Researcher: What makes this site hard to bind? The target is a mitomycin resistance protein, possibly one domain of it, from the Terrabacteria group. The patch offers leucines, but arginines and aspartates sit among them.

Target sequence: MHDDNLRQLTTIPNVGPAIARRLLRLGITSPAGLRDQDPEDLFVRCSLLAGHPEDPCLLDTLRAAVDVANGEPPRPWWHYSRERKLSRI

Starting binder, a 92-residue minibinder and the first parent: SRKEYEVSYADGGGTVRVRAVLDRVGDRLSVTIYDADTNRELLAVVADISNLPPDNVLSLSTFSLNGEEYRAYYIRPSDEIQVARVPRRKSQ

This is the structural model for those sequences.
Amino acid sequence: MHDDNLRQLTTIPNVGPAIARRLLRLGITSPAGLRDQDPEDLFVRCSLLAGHPEDPCLLDTLRAAVDVANGEPPRPWWHYSRERKLSRI
Amino acid sequence: SRKEYEVSYADGGGTVRVRAVLDRVGDRLSVTIYDADTNRELLAVVADISNLPPDNVLSLSTFSLNGEEYRAYYIRPSDEIQVARVPRRKSQ
């Protein structure tokens, strides 16, 4: 059972059960497991497993989660959405 | 088992084509990536997949092609190699 892993992962801001399950599939079992991860890499791996590109909001959530795991203060969620849209050009 | 095939990746920055050689014996995975046009070796990596869950994707090493950086991935559910461009990020 991965119930304890899901419980720990859902303590991460904006990470609900669906995103927590994606992290578990990638072998990330706790918030500490996100330290020094590359959120773009995590997003690509999720998309490859899904067989299609994941929702861009997943990338926003992963970037926020990795930043917090690396010790950065939480930022407004729209910061990550805006940063992503500016980099698309 | 040994597979060899062409892999393509495309995004707004263009298309890249590589030839992937995937050789898996049990939990030992050998991957070699070649430029599809020149046959230059871009990447050669060996990985242990004994701890990779059957539903998972393993991130392999990166390589450079045409001034861009790419990462190779092993997709265990389909036993395939894919590549994706590594986005450039400005450092602080």

Modeller: The binder has to cover greasy leucines while matching charges of both signs. The starting binder is modelled with V57, I75 and Q82 against target L48, R71 paired with target D38 and D41, and N56 reaching the backbone of target R25. Every pose and ranking here is calculated by structure prediction; none has been measured, so real binding remains unknown.

Researcher: First trial: D to S at position 55, R to E at 71 and Q to R at 82. Loop residue D55 only grazes target R25 and L49, strand residue R71 forms salt bridges with target D38 and D41, and strand residue Q82 packs against target L48. Is this set expected to increase affinity for the target?

Modeller: No; a decrease is expected. The model finds no dependable placement, so there are no new contacts to read. A likely contributor is E71, which would put a negative charge near two target aspartates, but the three swaps can't be separated. The parent stays.

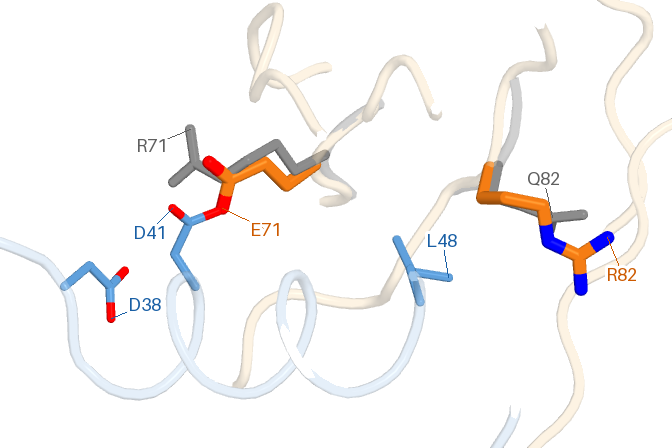
R71E and Q82R laid onto the parent's pose near target D38, D41 and L48, with old side chains gray, new ones orange and target residues blue. Dashes in these pictures mark polar contacts in a single prediction; the text follows the consensus of the predictions, so the two can differ.

Researcher: On the same parent, D to G at 55, Q to L at 82 and A to R at 84. D55 and Q82 are as before; A84, on the last strand, packs on target V44. Would this trio strengthen how the binder grips the target?

Modeller: No, it is predicted to weaken the grip. Again the binder has no settled position. Perhaps R84 is too large and too charged for a spot where alanine meets a valine, though the trial doesn't isolate it. The parent is unchanged.

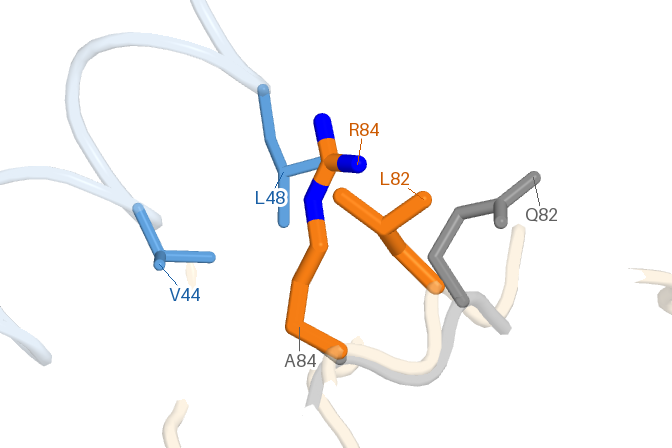
A84R and Q82L laid onto the parent's pose, beside target V44 and L48.

Researcher: Now Y to A at 73, P to D at 77 and R to I at 89. Strand residue Y73 hydrogen-bonds to target D41 and packs on V44, R45 and L48. Loop residue P77 packs on target L49. R89, in the tail, pairs with target E40 but lies near the like-charged R63. Tag the variant: better, worse or tie.

Modeller: Worse, by prediction. No reliable pose emerges. Alanine has neither the ring nor the hydroxyl of Y73, which may be part of the loss, but all three swaps share it. We keep the parent.

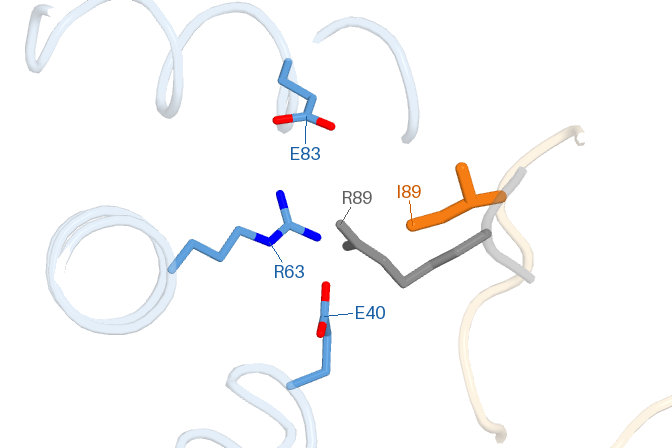
R89I laid onto the parent's pose, near target E40, R63 and E83.

Researcher: A single swap next: V to W at position 57. This strand residue makes a backbone hydrogen bond to target R45 and packs on R45, L48 and L49. Is it expected to increase affinity?

Modeller: No; a decrease is expected. The modelled complex loses its definition. Since nothing else changes, the effect belongs to this swap, and the likely reason is size: tryptophan is far bulkier than valine. The parent holds.

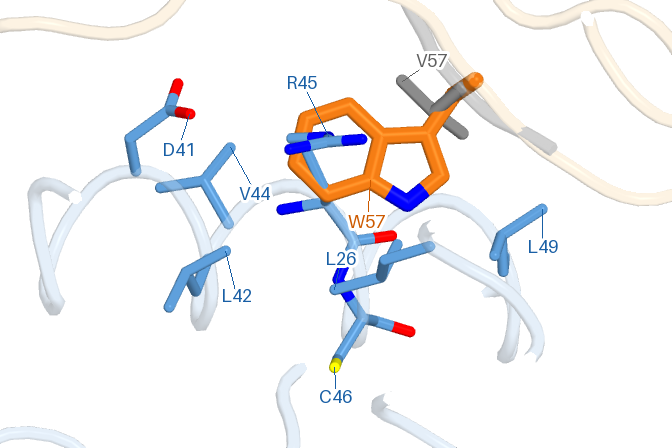
V57W laid onto the parent's pose, among target residues including L26, R45 and L49.

Researcher: Another single swap: S to D at position 59, a strand residue that hydrogen-bonds to target D41. Would it strengthen the grip?

Modeller: No, the grip is predicted to weaken, and the pose can't be trusted. The inference is simple: D59 would bring a negative charge towards the negative D41, where serine is neutral. The parent remains.

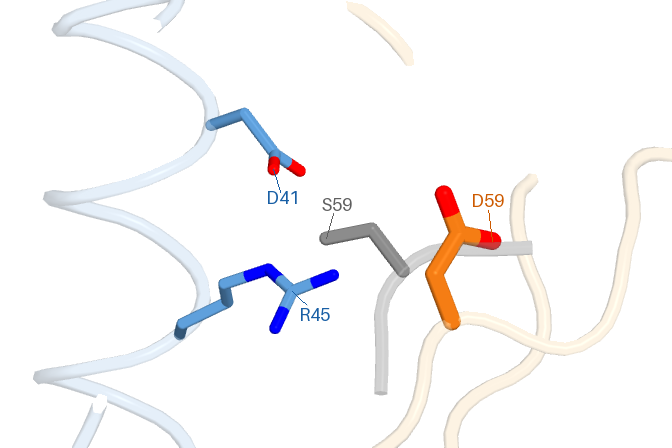
S59D with target D41 and R45.

Researcher: Y to R at 73, I to M at 75 and A to M at 84. Y73 has its bond to target D41 and its packing on V44, R45 and L48; I75 packs on target L48, and A84 on target V44. Better, worse or tie?

Modeller: Worse, as predicted, with no trustworthy placement. R73 could be drawn to D41, but it gives up the aromatic ring and adds a positive charge near target R45. That may matter, though the methionines could too. The parent stays put.

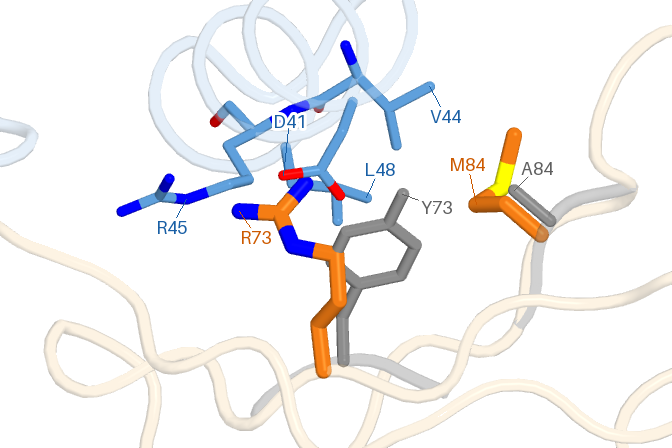
Y73R and A84M laid onto the parent's pose, near target D41, V44, R45 and L48.

Researcher: A to S at 44, D to V at 55 and N to E at 56. A44, on a strand, has no steady target contact. D55 grazes target R25 and L49, while loop residue N56 hydrogen-bonds to the backbone of R25 and packs on L26. Is an increase in affinity expected?

Modeller: Yes, a large increase is expected. V55 now packs on target L26. E56 forms a salt bridge with R25, packs on it and shares a backbone-to-backbone hydrogen bond with it. K90 gains packing on target S87, while P77 loses L49 and R89 loses its salt bridge with E40. Matching a greasy residue to L26 and a negative one to R25 probably helps, but the trial can't divide the credit. All three swaps enter the parent.

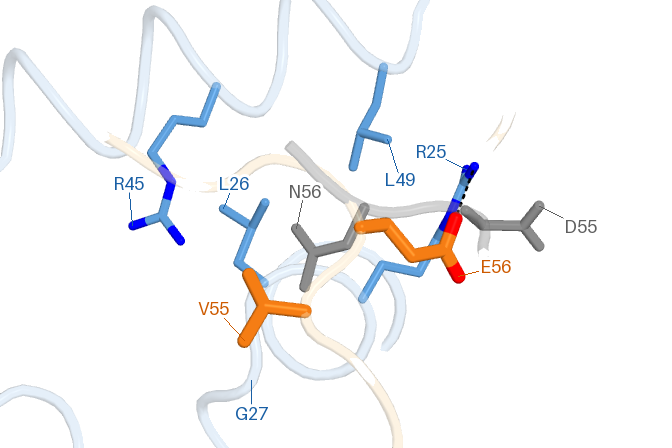
N56E and D55V near target R25, L26, G27, R45 and L49.

Researcher: From that parent, P to Y at position 54, a loop residue that just brushes target R25. Would this strengthen the grip?

Modeller: Yes, it is predicted to strengthen binding. Y54 still only brushes the target, at L24 and R25, so the contacts don't explain the gain. Y54 joins the parent.

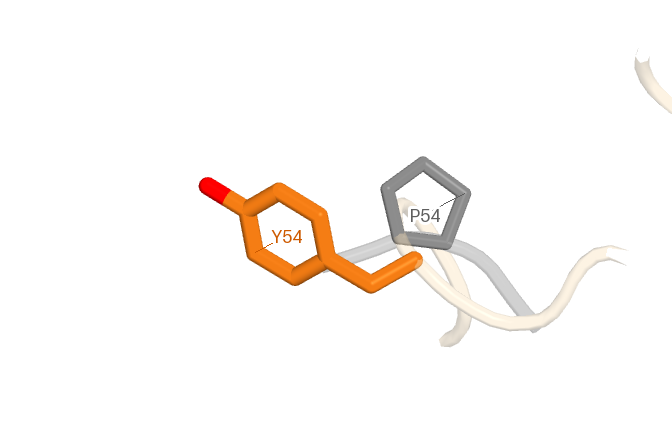
P54Y, with no target residue close enough to be drawn.

Researcher: Y to M at position 73, alone. The tyrosine still bonds to target D41 and packs on V44, R45 and L48. Which tag?

Modeller: Worse, and by a wide predicted margin. The binder takes up a different pose, with M73 packing on target L48, H52 and P53. Methionine is greasy but can't replace the hydrogen bond to D41, a probable part of the cost. The parent keeps Y73.

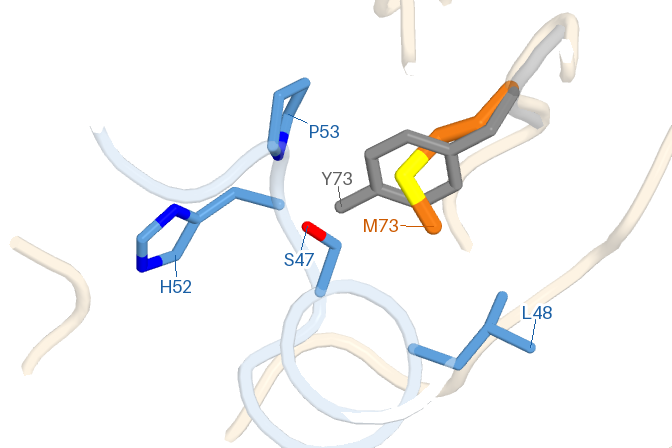
Y73M, with the old binder laid onto the new pose, near target S47, L48, H52 and P53.

Researcher: E to K at 56, S to A at 59 and R to M at 71. E56 holds target R25 by salt bridge, packing and backbone bond; S59 hydrogen-bonds to target D41, and R71 forms a salt bridge with D41. Is affinity expected to rise?

Modeller: No; a large decrease is expected, and the complex has no clear pose. K56 would set positive against positive at R25, a plausible contributor, while the other two swaps remove polar partners for D41. The shares can't be told apart. No change to the parent.

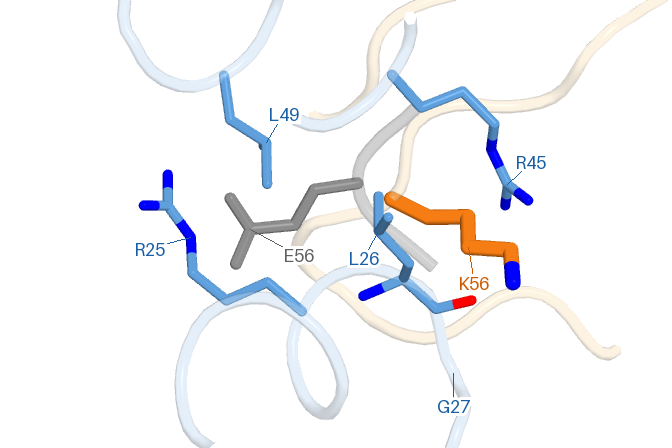
E56K laid onto the parent's pose, near target R25, L26, G27, R45 and L49.

Researcher: V to Y at 55, Y to F at 73 and K to Y at 90. V55 packs on target L26, Y73 has its usual bond and packing, and K90, in the tail, packs on target S87. Would the trio grip harder?

Modeller: No, it is predicted to weaken the grip greatly. Y55 packs on target L26 and G27, and F73 still packs on V44, R45 and L48 but loses the bond to D41. Y90 merely skims E83. R71 gains a salt bridge with D38, and P87 packs on E40. The missing hydroxyl at 73 is a reasonable suspect, not a proven one. The parent carries on.

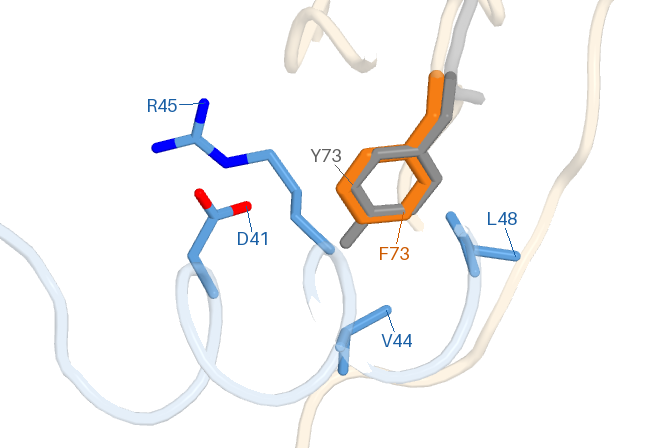
Y73F with target D41, V44, R45 and L48.

Researcher: N to D at position 66, a loop residue with no steady contact to the target. Better, worse or tie?

Modeller: Much worse, according to the prediction, with no confident placement. The swap is isolated, but N66 touches nothing on the target, so the contacts offer no explanation. The parent retains N66.

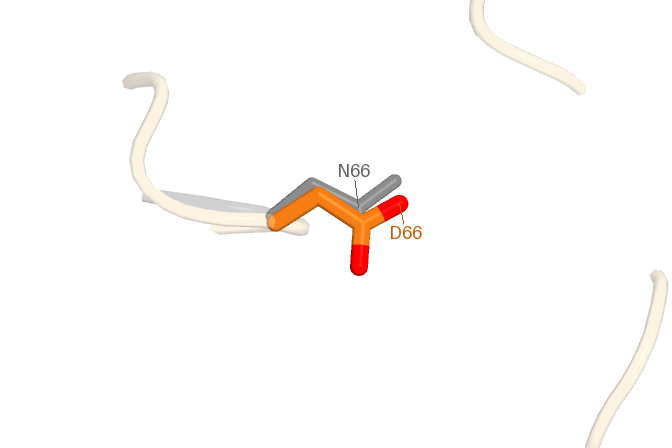
N66D laid onto the parent's pose, with no target residue close enough to be drawn.

Researcher: R to E at 71, P to I at 87 and K to M at 90. R71 pairs with target D41, P87 lightly touches target E40, and K90 packs on target S87. Is this expected to increase affinity?

Modeller: No; a large decrease is expected, and the pose is unresolved. E71 would again place negative charge by D41, which may well contribute alongside the two tail swaps. The parent is kept.

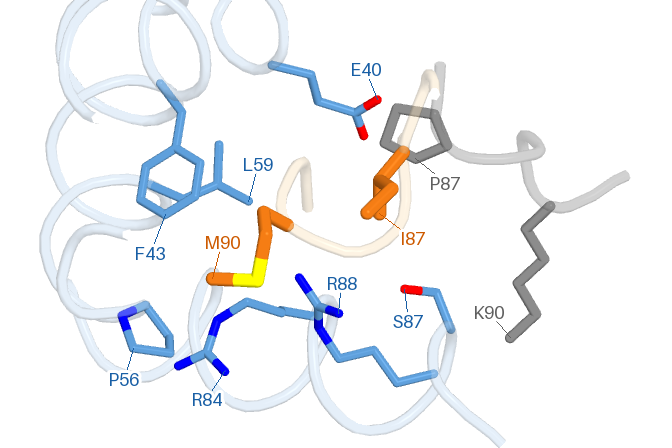
K90M and P87I laid onto the parent's pose, near target residues including E40, F43, S87 and R88.

Researcher: S to R at 30, V to I at 57 and Y to V at 73. S30, on a strand, has no steady target contact. V57 bonds through its backbone to target R45 and packs on L26, R45, L48 and L49; Y73 is as before. Would these strengthen the hold?

Modeller: No, the hold is predicted to weaken greatly, and the pose shifts. I57 keeps the backbone bond but loses L26. V73 packs on R45 and L48, without V44 or the bond to D41. I75 and Q82 both lose L48, although S59 now packs on R45 and R71 gains a salt bridge with D38 and packing on D41. Valine's lack of a polar group at 73 may be one cause of several. The parent stands.

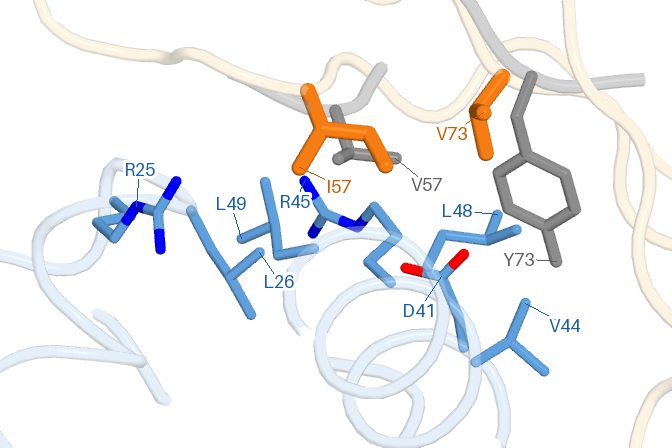
V57I and Y73V near target residues including L26, D41, R45 and L48.

Researcher: Y to P at 54, E to G at 56 and T to R at 62. Y54 brushes target L24 and R25, E56 holds R25, and strand residue T62 has no steady target contact. Which tag fits?

Modeller: Worse, by a large predicted margin. R62 does gain a salt bridge with target D38, but G56 only skims L49, P54 has no steady contact and V55 loses L26. R89 also comes near the like-charged R63. Losing the negative charge opposite R25 is a likely contributor. The parent is untouched.

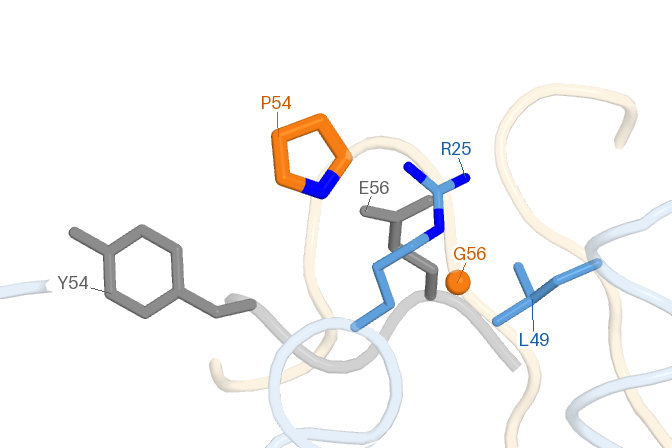
E56G and Y54P near target R25 and L49.

Researcher: T to N at 15, L to V at 52 and Y to P at 54. T15, on a strand, and L52, in a loop, have no steady target contact; Y54 brushes target L24 and R25. Is affinity expected to increase?

Modeller: Yes, an increase is expected. N15 and V52 still make no steady contact, and P54 only grazes R25. The contacts don't account for the gain, and no one swap can claim it. All three enter the parent, returning position 54 to its starting proline.

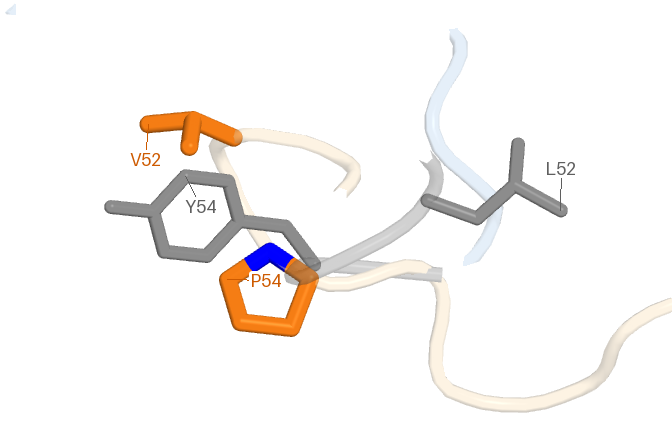
Y54P and L52V, with no target residue close enough to be drawn.

Researcher: E to S at 56, V to P at 57 and R to K at 76. E56 pairs with target R25, V57 has its backbone bond to R45 and its packing on the leucines, and loop residue R76 has no steady contact. Would this set tighten the grip?

Modeller: No, the grip is predicted to be far weaker, with no usable pose. Serine has no charge to offer R25, one probable factor, but V57P came with it. The parent stays as it was.

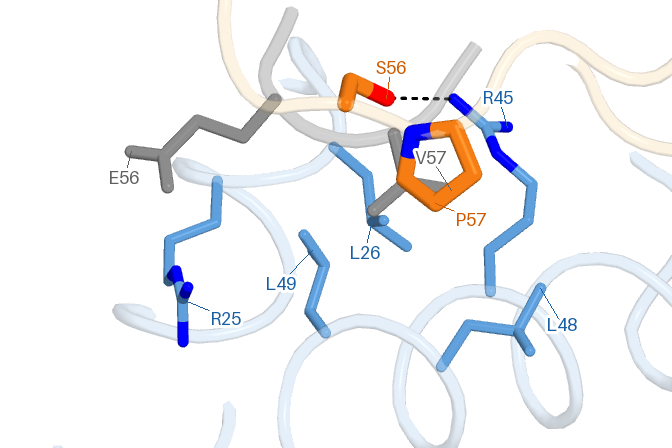
V57P and E56S near target R25, L26, R45, L48 and L49.

Researcher: G to A at 14, V to D at 55 and S to I at 59. G14, on a strand, has no steady contact; V55 packs on target L26, and S59 hydrogen-bonds to target D41. Better, worse or tie?

Modeller: Far worse, as predicted, and the placement is uncertain. D55 would swap a greasy side chain for a charged one beside L26, and I59 can't keep a side-chain hydrogen bond to D41. Either might contribute. The parent doesn't change.

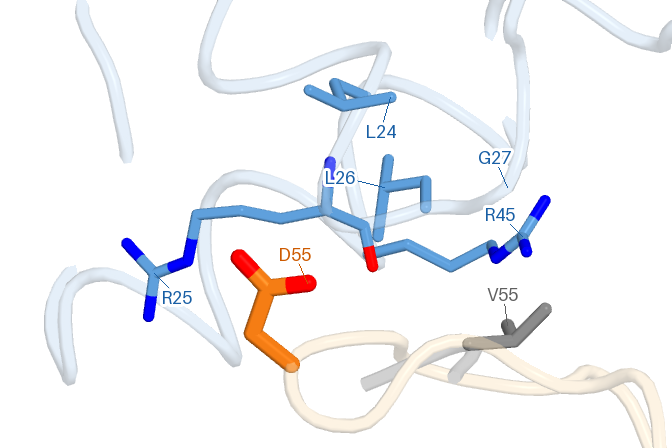
V55D laid onto the parent's pose, near target L24, R25, L26, G27 and R45.

Researcher: Y to W at position 73, alone. The tyrosine bonds to target D41 and packs on V44, R45 and L48. Is affinity expected to rise?

Modeller: No; a large decrease is expected. W73 packs on target R45 and L48 but loses V44 and the bond to D41. Elsewhere, V55 loses L26, and V57 loses L48 and its backbone bond to R45; P77 gains L49. Tryptophan is aromatic but larger, and probably doesn't fit in tyrosine's place. The parent keeps Y73.

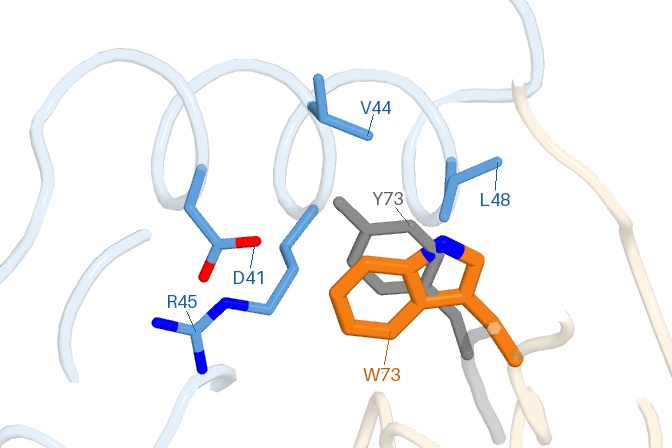
Y73W with target D41, V44, R45 and L48.

Researcher: Which design ends up on top, and what does this target want from a binder?

Modeller: The best is the current parent, predicted to be far better than the start. It differs by T15N, A44S, L52V, D55V and N56E.

Final binder: SRKEYEVSYADGGGNVRVRAVLDRVGDRLSVTIYDADTNRELLSVVADISNVPPVEVLSLSTFSLNGEEYRAYYIRPSDEIQVARVPRRKSQ

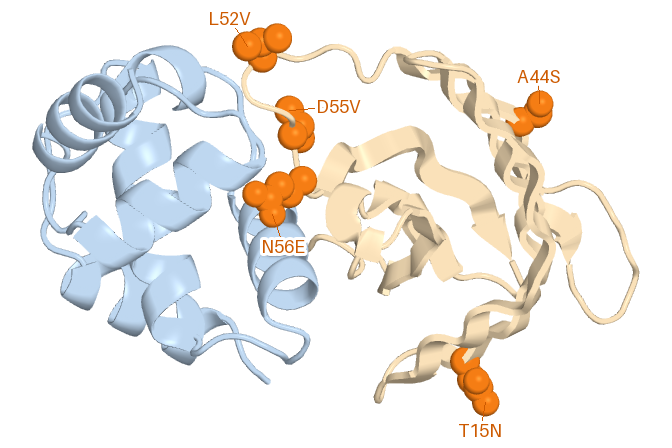
The whole final complex, target pale blue and binder pale orange, with side chains that differ from the start as orange spheres.

Modeller: The predictions most clearly favor tyrosine at 73, where a ring meets target V44, R45 and L48 and a hydrogen bond reaches D41. Methionine and tryptophan each fail there alone; alanine, arginine, phenylalanine and valine fail in company.

At 57 they favor valine, small and greasy, against L26, L48 and L49. Tryptophan alone is worse, and isoleucine and proline lose within sets. At 59 they favor a small, neutral, polar serine facing D41: aspartate alone is worse, while alanine and isoleucine lose in company.

The charge lessons are likely but less certain, because those swaps always came in groups. A negative residue at 56 suits R25, and sets with lysine, glycine or serine there all lose. A positive residue at 71 suits D41, and sets with glutamate or methionine lose. At 55, valine suits L26, and no set with another residue there wins.

What the predictions advise against is like charge facing like, oversized side chains at 57, and trading away the tyrosine at 73. They also advise caution away from the interface: N66D is costly without touching the target, and position 54 appears in gains both as tyrosine and as proline, for reasons the contacts don't show.